User: The target is thiamine diphosphokinase from Collinsella, or possibly one domain of it: MACKVLVVCGSPVVASADLLRRLAGECDHVVAVDRGLDALLGAGLACDVYVGDADTVSDAGRALVDAATDFEVERHDPYKDYTDLALALDSVRRRWPGAEVVATCATGGRPDMALSVLGLLAGYDDAPVWIAEGKVVARILRPGESWTIEGAEDKTFSIIAIAPNTEVSEHGLEWELDHRPLGLLADTGISNVVRKTAKIQVHTGTAIAYLYK

The starting design is a 93-residue minibinder: SMSAEEVRRALVAYRAEIKEIAEKAETADFEEKEKLLARLNEIAKRLLNEYNDLPSDQKELKKQVFEVFVEGMQVFFRIAKKVNKILREEDDQ

A model of the two together, with the target as the first chain:
Amino acid sequence: MACKVLVVCGSPVVASADLLRRLAGECDHVVAVDRGLDALLGAGLACDVYVGDADTVSDAGRALVDAATDFEVERHDPYKDYTDLALALDSVRRRWPGAEVVATCATGGRPDMALSVLGLLAGYDDAPVWIAEGKVVARILRPGESWTIEGAEDKTFSIIAIAPNTEVSEHGLEWELDHRPLGLLADTGISNVVRKTAKIQVHTGTAIAYLYK
Amino acid sequence: SMSAEEVRRALVAYRAEIKEIAEKAETADFEEKEKLLARLNEIAKRLLNEYNDLPSDQKELKKQVFEVFVEGMQVFFRIAKKVNKILREEDDQ
Repeated sequence: MACKVLVVCGSPVVASADLLRRLAGECDHVVAVDRGLDALLGAGLACDVYVGDADTVSDAGRALVDAATDFEVERHDPYKDYTDLALALDSVRRRWPGAEVVATCATGGRPDMALSVLGLLAGYDDAPVWIAEGKVVARILRPGESWTIEGAEDKTFSIIAIAPNTEVSEHGLEWELDHRPLGLLADTGISNVVRKTAKIQVHTGTAIAYLYK
Repeated sequence: SMSAEEVRRALVAYRAEIKEIAEKAETADFEEKEKLLARLNEIAKRLLNEYNDLPSDQKELKKQVFEVFVEGMQVFFRIAKKVNKILREEDDQ
């Protein structure tokens, strides 16, 4: 059976302990990336795998990585230009083929790193990819994929094309779209409102959809 | 700053507390497990601060401090893995 893996990234904006505990309960495995280990320790949570070189964690996290008795450690090669998140996603592919990914602590703090994170997550096409941060749930949608949203009446919803030639449909919202072309990074789908059970579909291209709960 | 003798006494006390936490955790509910994990994290931070504060020429004492830190973190992860499991089981409900 396909499983779900929580990937706790190293962004400067850290998810609350309550959110981390909820996400850990929803996932079958936990991977910590860079400073994501410190976030997990602060929430009283374990990880199964740590990816990083320990230079970006706290003194407690660094000592624990060096002593590594209770989780697997994957250190990146300092002579490669891969990010630790890219290595973590490759590790997820190897360890749990077909796993869904839920990323958190991923996009906060630096806008330039947020764009890179989105690009890396968009490259993980083995299964659905989610971002859960604060009140936001986001999903990357590829051709033929859809997202059915229940129980979110009156919540804000946005969809943004992140590839050229993106065409979407969305139903159950204040402004509906039917096989609508979206310009790359255009604001056409921003700040919509959920009105009933919504269905979001991507027909061509790639989009990221944000639900603000 | 703490003398070597003061540090050794603190290590005895922390070892005893870590053992007590491990025993309490076997029957603790979710809320109490969270409190025990928070206390272990606090102990870990204090031990690493002491490790960093000790002069580098006190190698044996620094080693003893680090050993207690590792003991505490082993208990931490044992409890935290049970917390992860509890959270997964509650979400499945």

Where do they meet?

Advisor: Every structure and outcome here is computed, and none rests on a binding measurement. The binder's helix 3 supplies most of the interface, supported by helix 2. In the middle, binder M73, F76, F77 and A80 cover a largely nonpolar target patch formed by L41, G44, L45, A46, L64 and F71, with D70 alongside. On one flank, binder L48, F66 and F69 meet the target helix carrying D59, A60 and A63. On the other, binder L87, R88 and D91 reach target R21 and the stretch from G25 to D28. Each trial is compared with the incumbent, the best design so far.

User: What does L87M+D91E do in the first trial?

Advisor: The pair is predicted to be severely damaging. In the incumbent, binder L87 rests against target R21, while D91 lies against target G25 and the similarly charged E26. Methionine is more flexible than leucine, and glutamate keeps the negative charge on a longer arm. The variant cannot be placed reliably on the target, and neither mutation can be singled out.

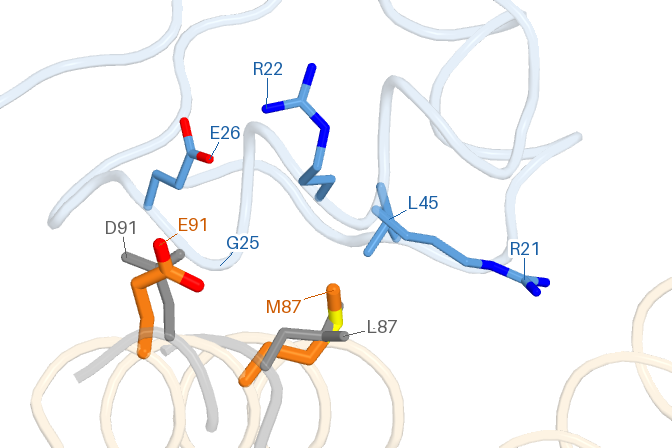
L87M+D91E near target R21, G25 and E26, with old side chains gray, new ones orange and target residues blue. In every panel, a dashed line is a polar contact in that particular model; the text follows the consensus of the predictions, so the two can differ.

User: What about F76Y+R88L?

Advisor: This too is predicted to be highly damaging. Binder F76 covers target L41 and G44, and R88 touches target G25 while hydrogen bonding to the backbone of C27 and D28. Tyrosine adds a hydroxyl at a nonpolar contact, and leucine has no side-chain donors. No dependable arrangement emerges to show which matters more.

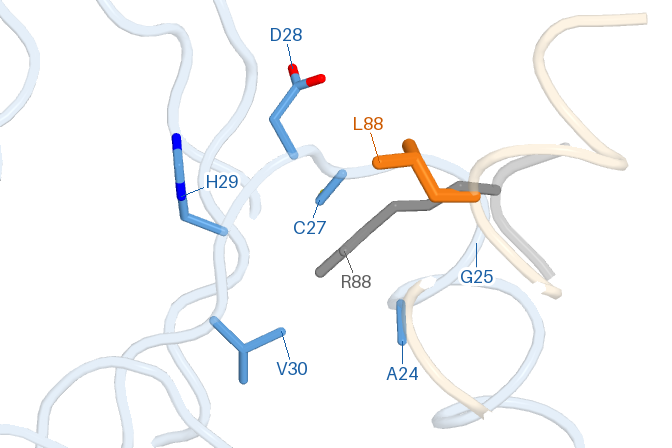
R88L, one of the two mutations, beside target G25, C27 and D28.

User: And R88L alone?

Advisor: By itself it is predicted to be severely damaging, so the previous outcome need not involve F76Y. The variant's placement is uncertain, but a reasonable inference is that the target's C27 and D28 backbone favors a long hydrogen bond donor, a role leucine cannot fill.

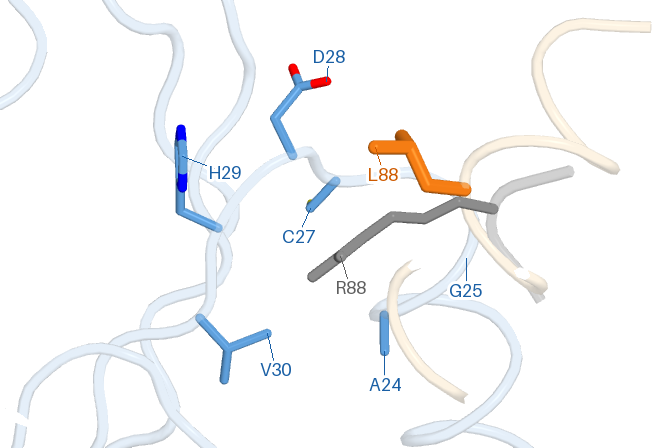
R88L with target A24, G25, C27 and D28.

User: How does F77H+N84W fare?

Advisor: The prediction is that it is strongly damaging. Binder F77 sits among target L41, A46, L64, D70 and F71, and N84 hydrogen bonds to the backbone of target A46. Histidine is smaller and more polar than phenylalanine, while tryptophan replaces a compact amide with a bulky double ring. Crowding near A46 is plausible, but there is no trustworthy complex to confirm it or separate the mutations.

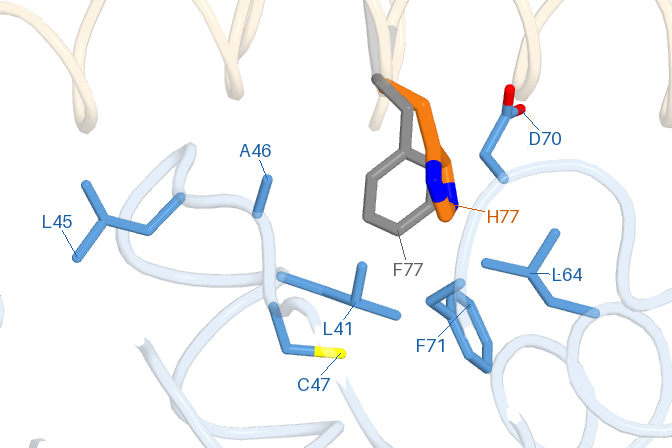
F77H overlaid on the incumbent's pose, among target A46, L64, D70 and F71.

User: What happens with A80Q?

Advisor: It is predicted to be very damaging. The methyl group of binder A80 fits against L45 and A46 in a target loop. With glutamine, the binder has no well-defined position. The helix probably passes too close to that loop to leave room for a longer, polar side chain.

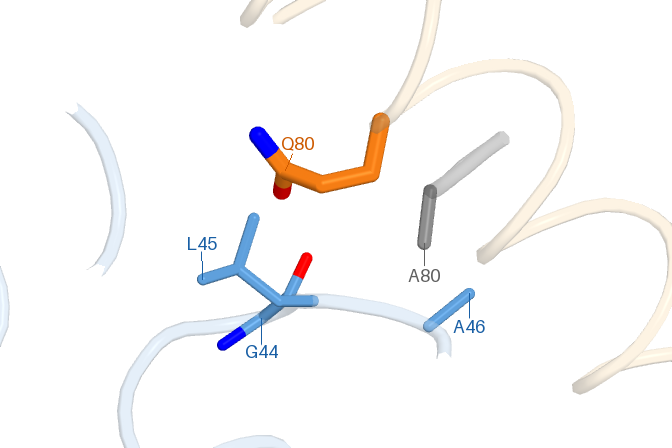
A80Q facing target G44, L45 and A46.

User: And F76L?

Advisor: Although it keeps the position hydrophobic, this mutation is predicted to be severely damaging. The incumbent's ring spans target L41 and G44, and the variant yields no convincing complex. Glycine leaves its backbone accessible to a flat ring, and the shorter, branched leucine may cover that surface poorly.

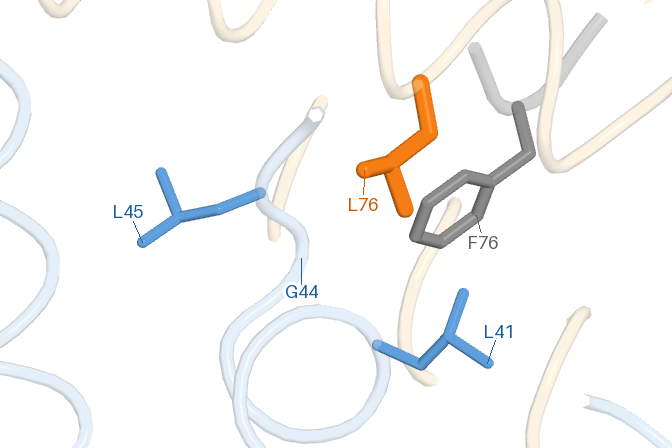
F76L against target L41, G44 and L45.

User: What comes of A80P+K81Y?

Advisor: Together they are predicted to be highly damaging. Binder A80 contacts target L45 and A46, and K81 donates a hydrogen bond to the backbone of target D70. Proline tends to disrupt a helix, and tyrosine lacks lysine's flexible, charged tip. Either could contribute, and the new contacts are too uncertain to read.

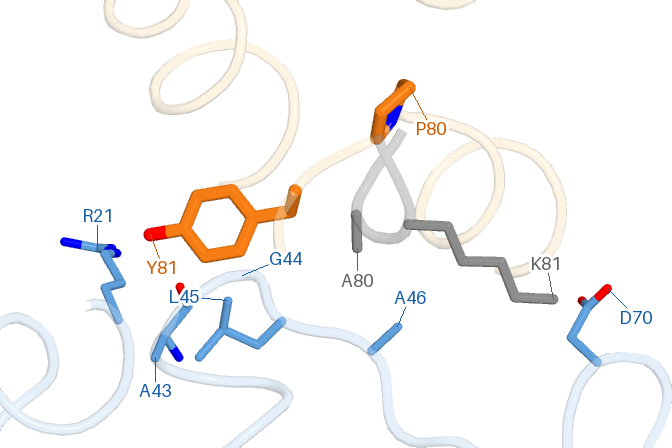
A80P+K81Y superimposed on the incumbent's pose, near target L45, A46 and D70.

User: How about F77K+D91Y?

Advisor: This trial is predicted to be damaging, though less so than the earlier ones. Binder K77 still reaches target L64, D70 and F71, but loses the ring's contacts with L41 and A46. Binder Y91 touches target G25 and E26, as aspartate does. Thinner packing in the middle may be the cost, though the tyrosine could share responsibility.

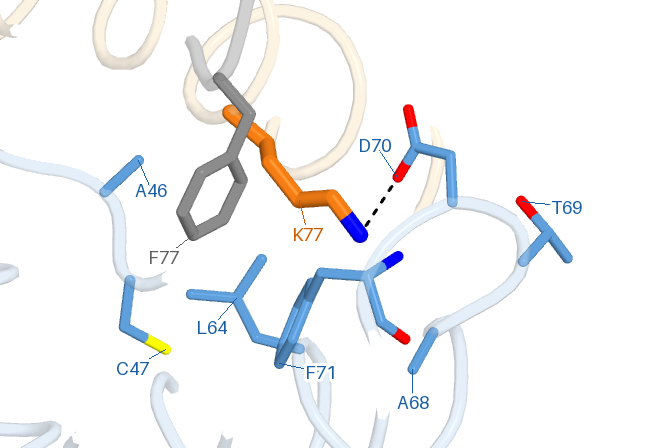
F77K surrounded by target A46, L64, D70 and F71.

User: What does N52H+R88Y do?

Advisor: A strongly damaging effect is predicted. Binder N52, on helix 2, only grazes target D59, whereas R88 bonds to the target backbone at C27 and D28. The variant has no reliable placement. Losing arginine fits the R88L result, but an effect of the histidine cannot be excluded.

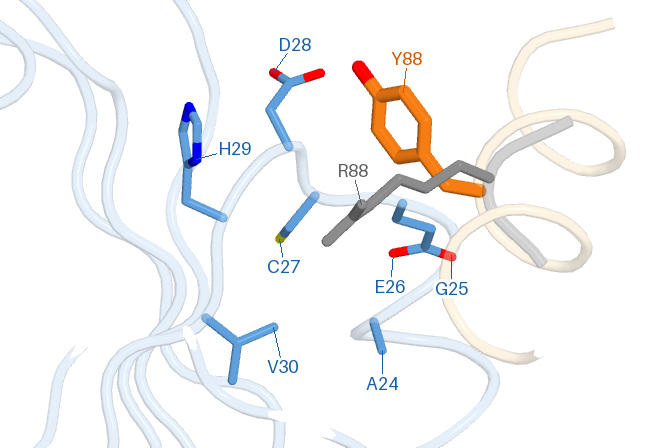
R88Y laid over the incumbent's pose, beside target G25, C27 and D28.

User: And L87R?

Advisor: Arginine here is predicted to be severely damaging. Binder L87 offers target R21 an uncharged surface to lean on, and the mutation puts a positive charge beside another. Repulsion is a likely explanation, although the complex is too poorly defined to show it.

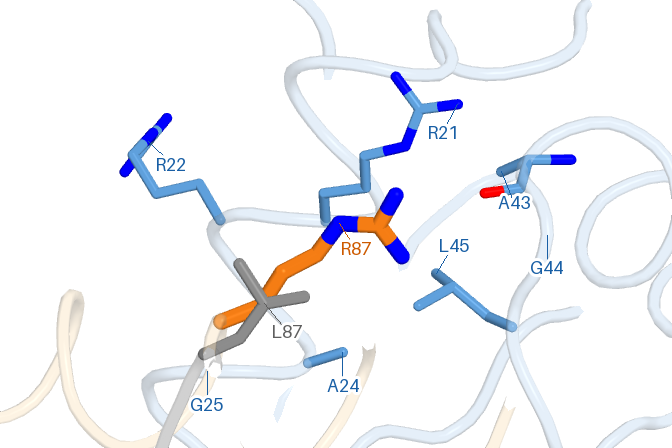
L87R overlaid on the incumbent's pose, near target R21, G25 and L45.

User: What about F77I+L87K?

Advisor: The combination is predicted to be very damaging, so the starting design remains the incumbent. Lysine again brings positive charge toward target R21, while isoleucine replaces the ring near target L64 and F71 with a branched side chain less suited to helices. Both are suspects, and no credible arrangement distinguishes them.

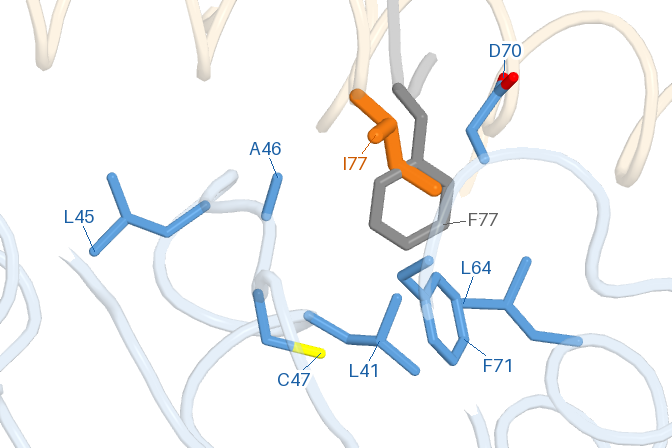
F77I among target L41, A46, L64 and F71.

User: How does V70A+F77H fare?

Advisor: It is predicted to be strongly advantageous and becomes the incumbent. Binder H77 gives up target L41 but keeps A46, L64 and F71, adding hydrogen bonds to target D70 and the backbone of C47. Binder position 70 goes from brushing target A67 to brushing A63. Elsewhere, binder F69, M73 and K81 gain contacts with target D59, A60 and A46 respectively, while binder L48 loses target A60.

Histidine seems to suit a pocket that offers both nonpolar surface and polar partners. However, F77H also appears in the damaging pair with N84W. The tryptophan may be at fault there, or the smaller alanine may be needed here, and no trial isolates either.

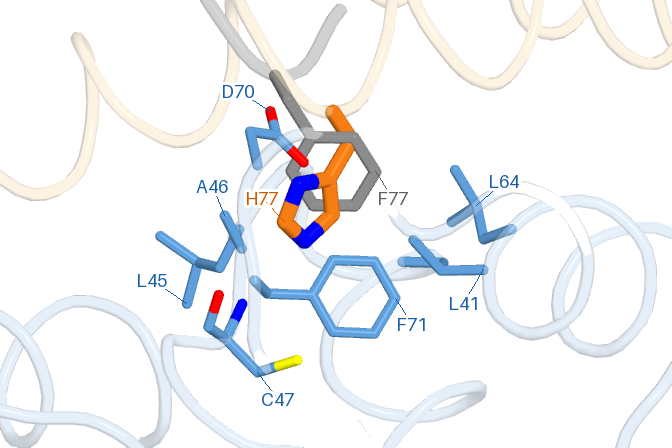
F77H with target A46, C47, L64, D70 and F71.

User: What does D91A do on that background?

Advisor: This mutation is predicted to be advantageous and is carried forward. Binder A91 keeps the contact with target G25 and no longer holds a negative charge next to E26. Relief of repulsion is the likely reason, perhaps helped by alanine's preference for helices. D91Y also removes the charge, but its damaging trial includes a bulky ring and a second mutation.

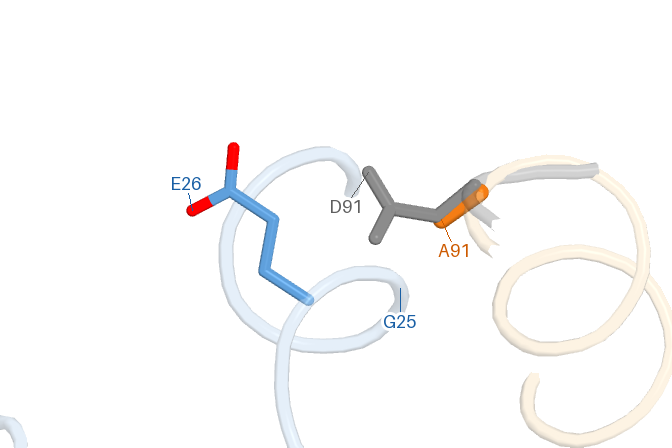
D91A next to target G25 and E26.

User: And L48S+F69L?

Advisor: The pair is predicted to be advantageous, and both mutations join the incumbent. Where binder L48 simply touches target D59, S48 also hydrogen bonds to it. Binder L69 retains the phenylalanine's contacts with target D59, A60 and A63. Along helix 2, binder N41 gains a hydrogen bond to the backbone of target L41, and N52 gains one to target D59. Binder F66 also picks up target R62. Lost are a backbone hydrogen bond from binder R78 to target D70 and a salt bridge between binder K81 and target D48.

The smaller side chains may let helix 2 settle against its polar partners, though the credit belongs to the pair.

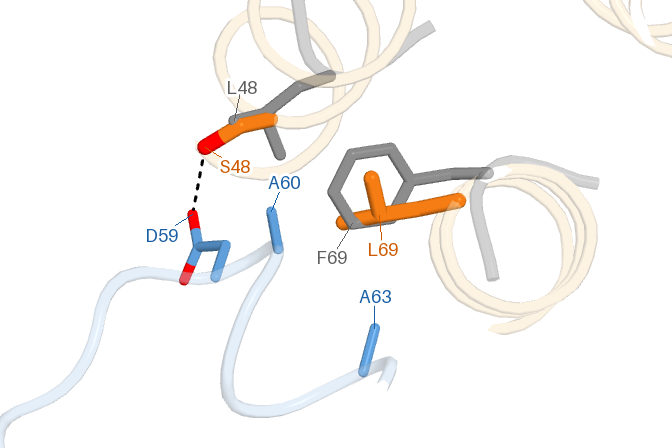
L48S+F69L facing target D59, A60 and A63.

User: What happens with S3T+Q74K?

Advisor: These are predicted to be tolerated, with essentially no change, so the incumbent stays. Binder position 3 lies in a loop and makes no lasting target contact as serine or threonine. Binder K74 still lies against target A67 but lacks glutamine's hydrogen bond to its backbone, which suggests that this bond is dispensable.

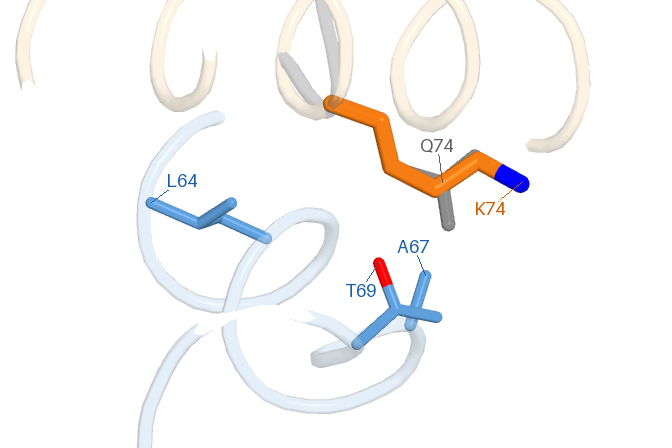
Q74K near target L64, A67 and T69.

User: How about Q74D+L87A?

Advisor: That pairing is predicted to be damaging and is not kept. Binder D74 loses target A67 and only skims T69, while A87 makes just glancing contact with target R21 and G25. Binder H77 and K81 lose their hydrogen bonds to the target backbone at C47 and D70, and binder A70 leaves target A63, although K81 gains a salt bridge with target D70. The shorter side chains may loosen the seating of helix 3, in shares that cannot be separated.

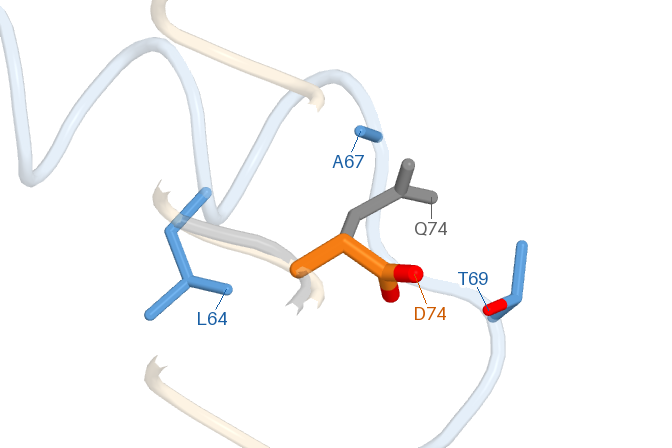
Q74D beside target L64, A67 and T69.

User: And N41Q?

Advisor: Glutamine is predicted to be tolerated but neutral, so the incumbent keeps asparagine. Binder N41 hydrogen bonds to the backbone of target L41, and the longer Q41 reaches that of G42 as well. The contacts do not explain why the extra bond brings no gain.

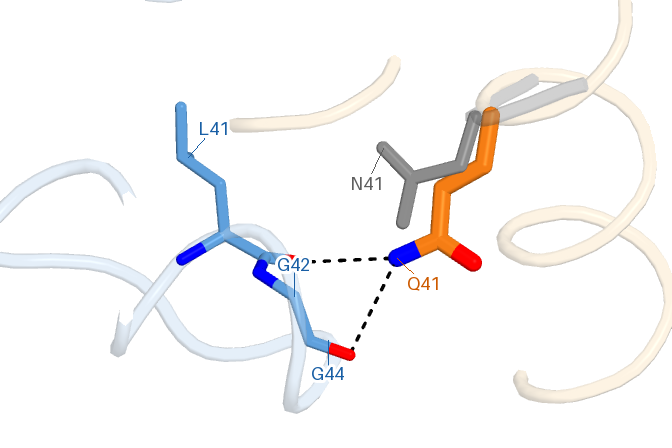
N41Q alongside target L41, G42 and G44.

User: Which design comes out best overall?

Advisor: The design carrying L48S+F69L+V70A+F77H+D91A has a confidently modelled interface, and together these mutations are predicted to be strongly advantageous over the start. Its sequence is: SMSAEEVRRALVAYRAEIKEIAEKAETADFEEKEKLLARLNEIAKRLSNEYNDLPSDQKELKKQVFEVLAEGMQVFHRIAKKVNKILREEADQ

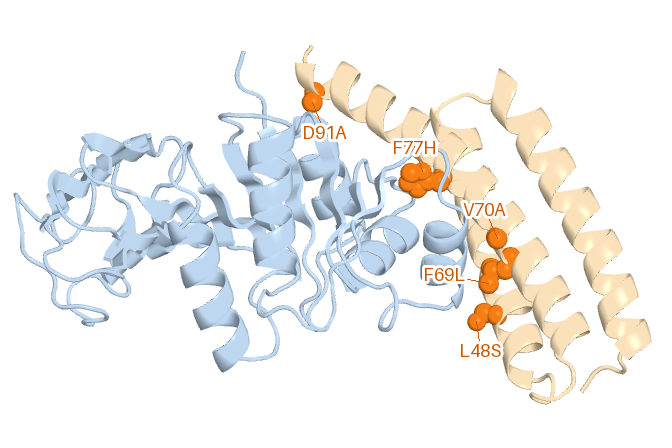
The whole final complex, with the target pale blue, the binder pale orange and side chains that differ from the start as orange spheres.

User: What does this target want from a binder?

Advisor: The predictions favor a closely fitting helix 3, with phenylalanine at binder position 76 over target L41 and G44, and a small alanine at 80 against target L45 and A46. Histidine at 77, tested favorably together with alanine at 70, combines packing with hydrogen bonds to target C47 and D70. Binder K81 and N84 bond to the target backbone nearby, though neither is tested alone.

On one flank, the predictions favor leucine at 87 against target R21, alanine at 91 near target E26, and arginine at 88. In the best design that arginine lies against target G25, C27 and D28 without its initial hydrogen bonds, so its reach may matter as much as its donors. On the other flank, they favor serine at 48 paired with leucine at 69, with polar helix 2 side chains meeting target D59 and the L41 backbone.

They disfavor a long side chain at 80, leucine at 76 or 88, positive charge at 87 and negative charge at 91. Proline at 80 and tryptophan at 84 also look risky, though that evidence comes only from paired mutations.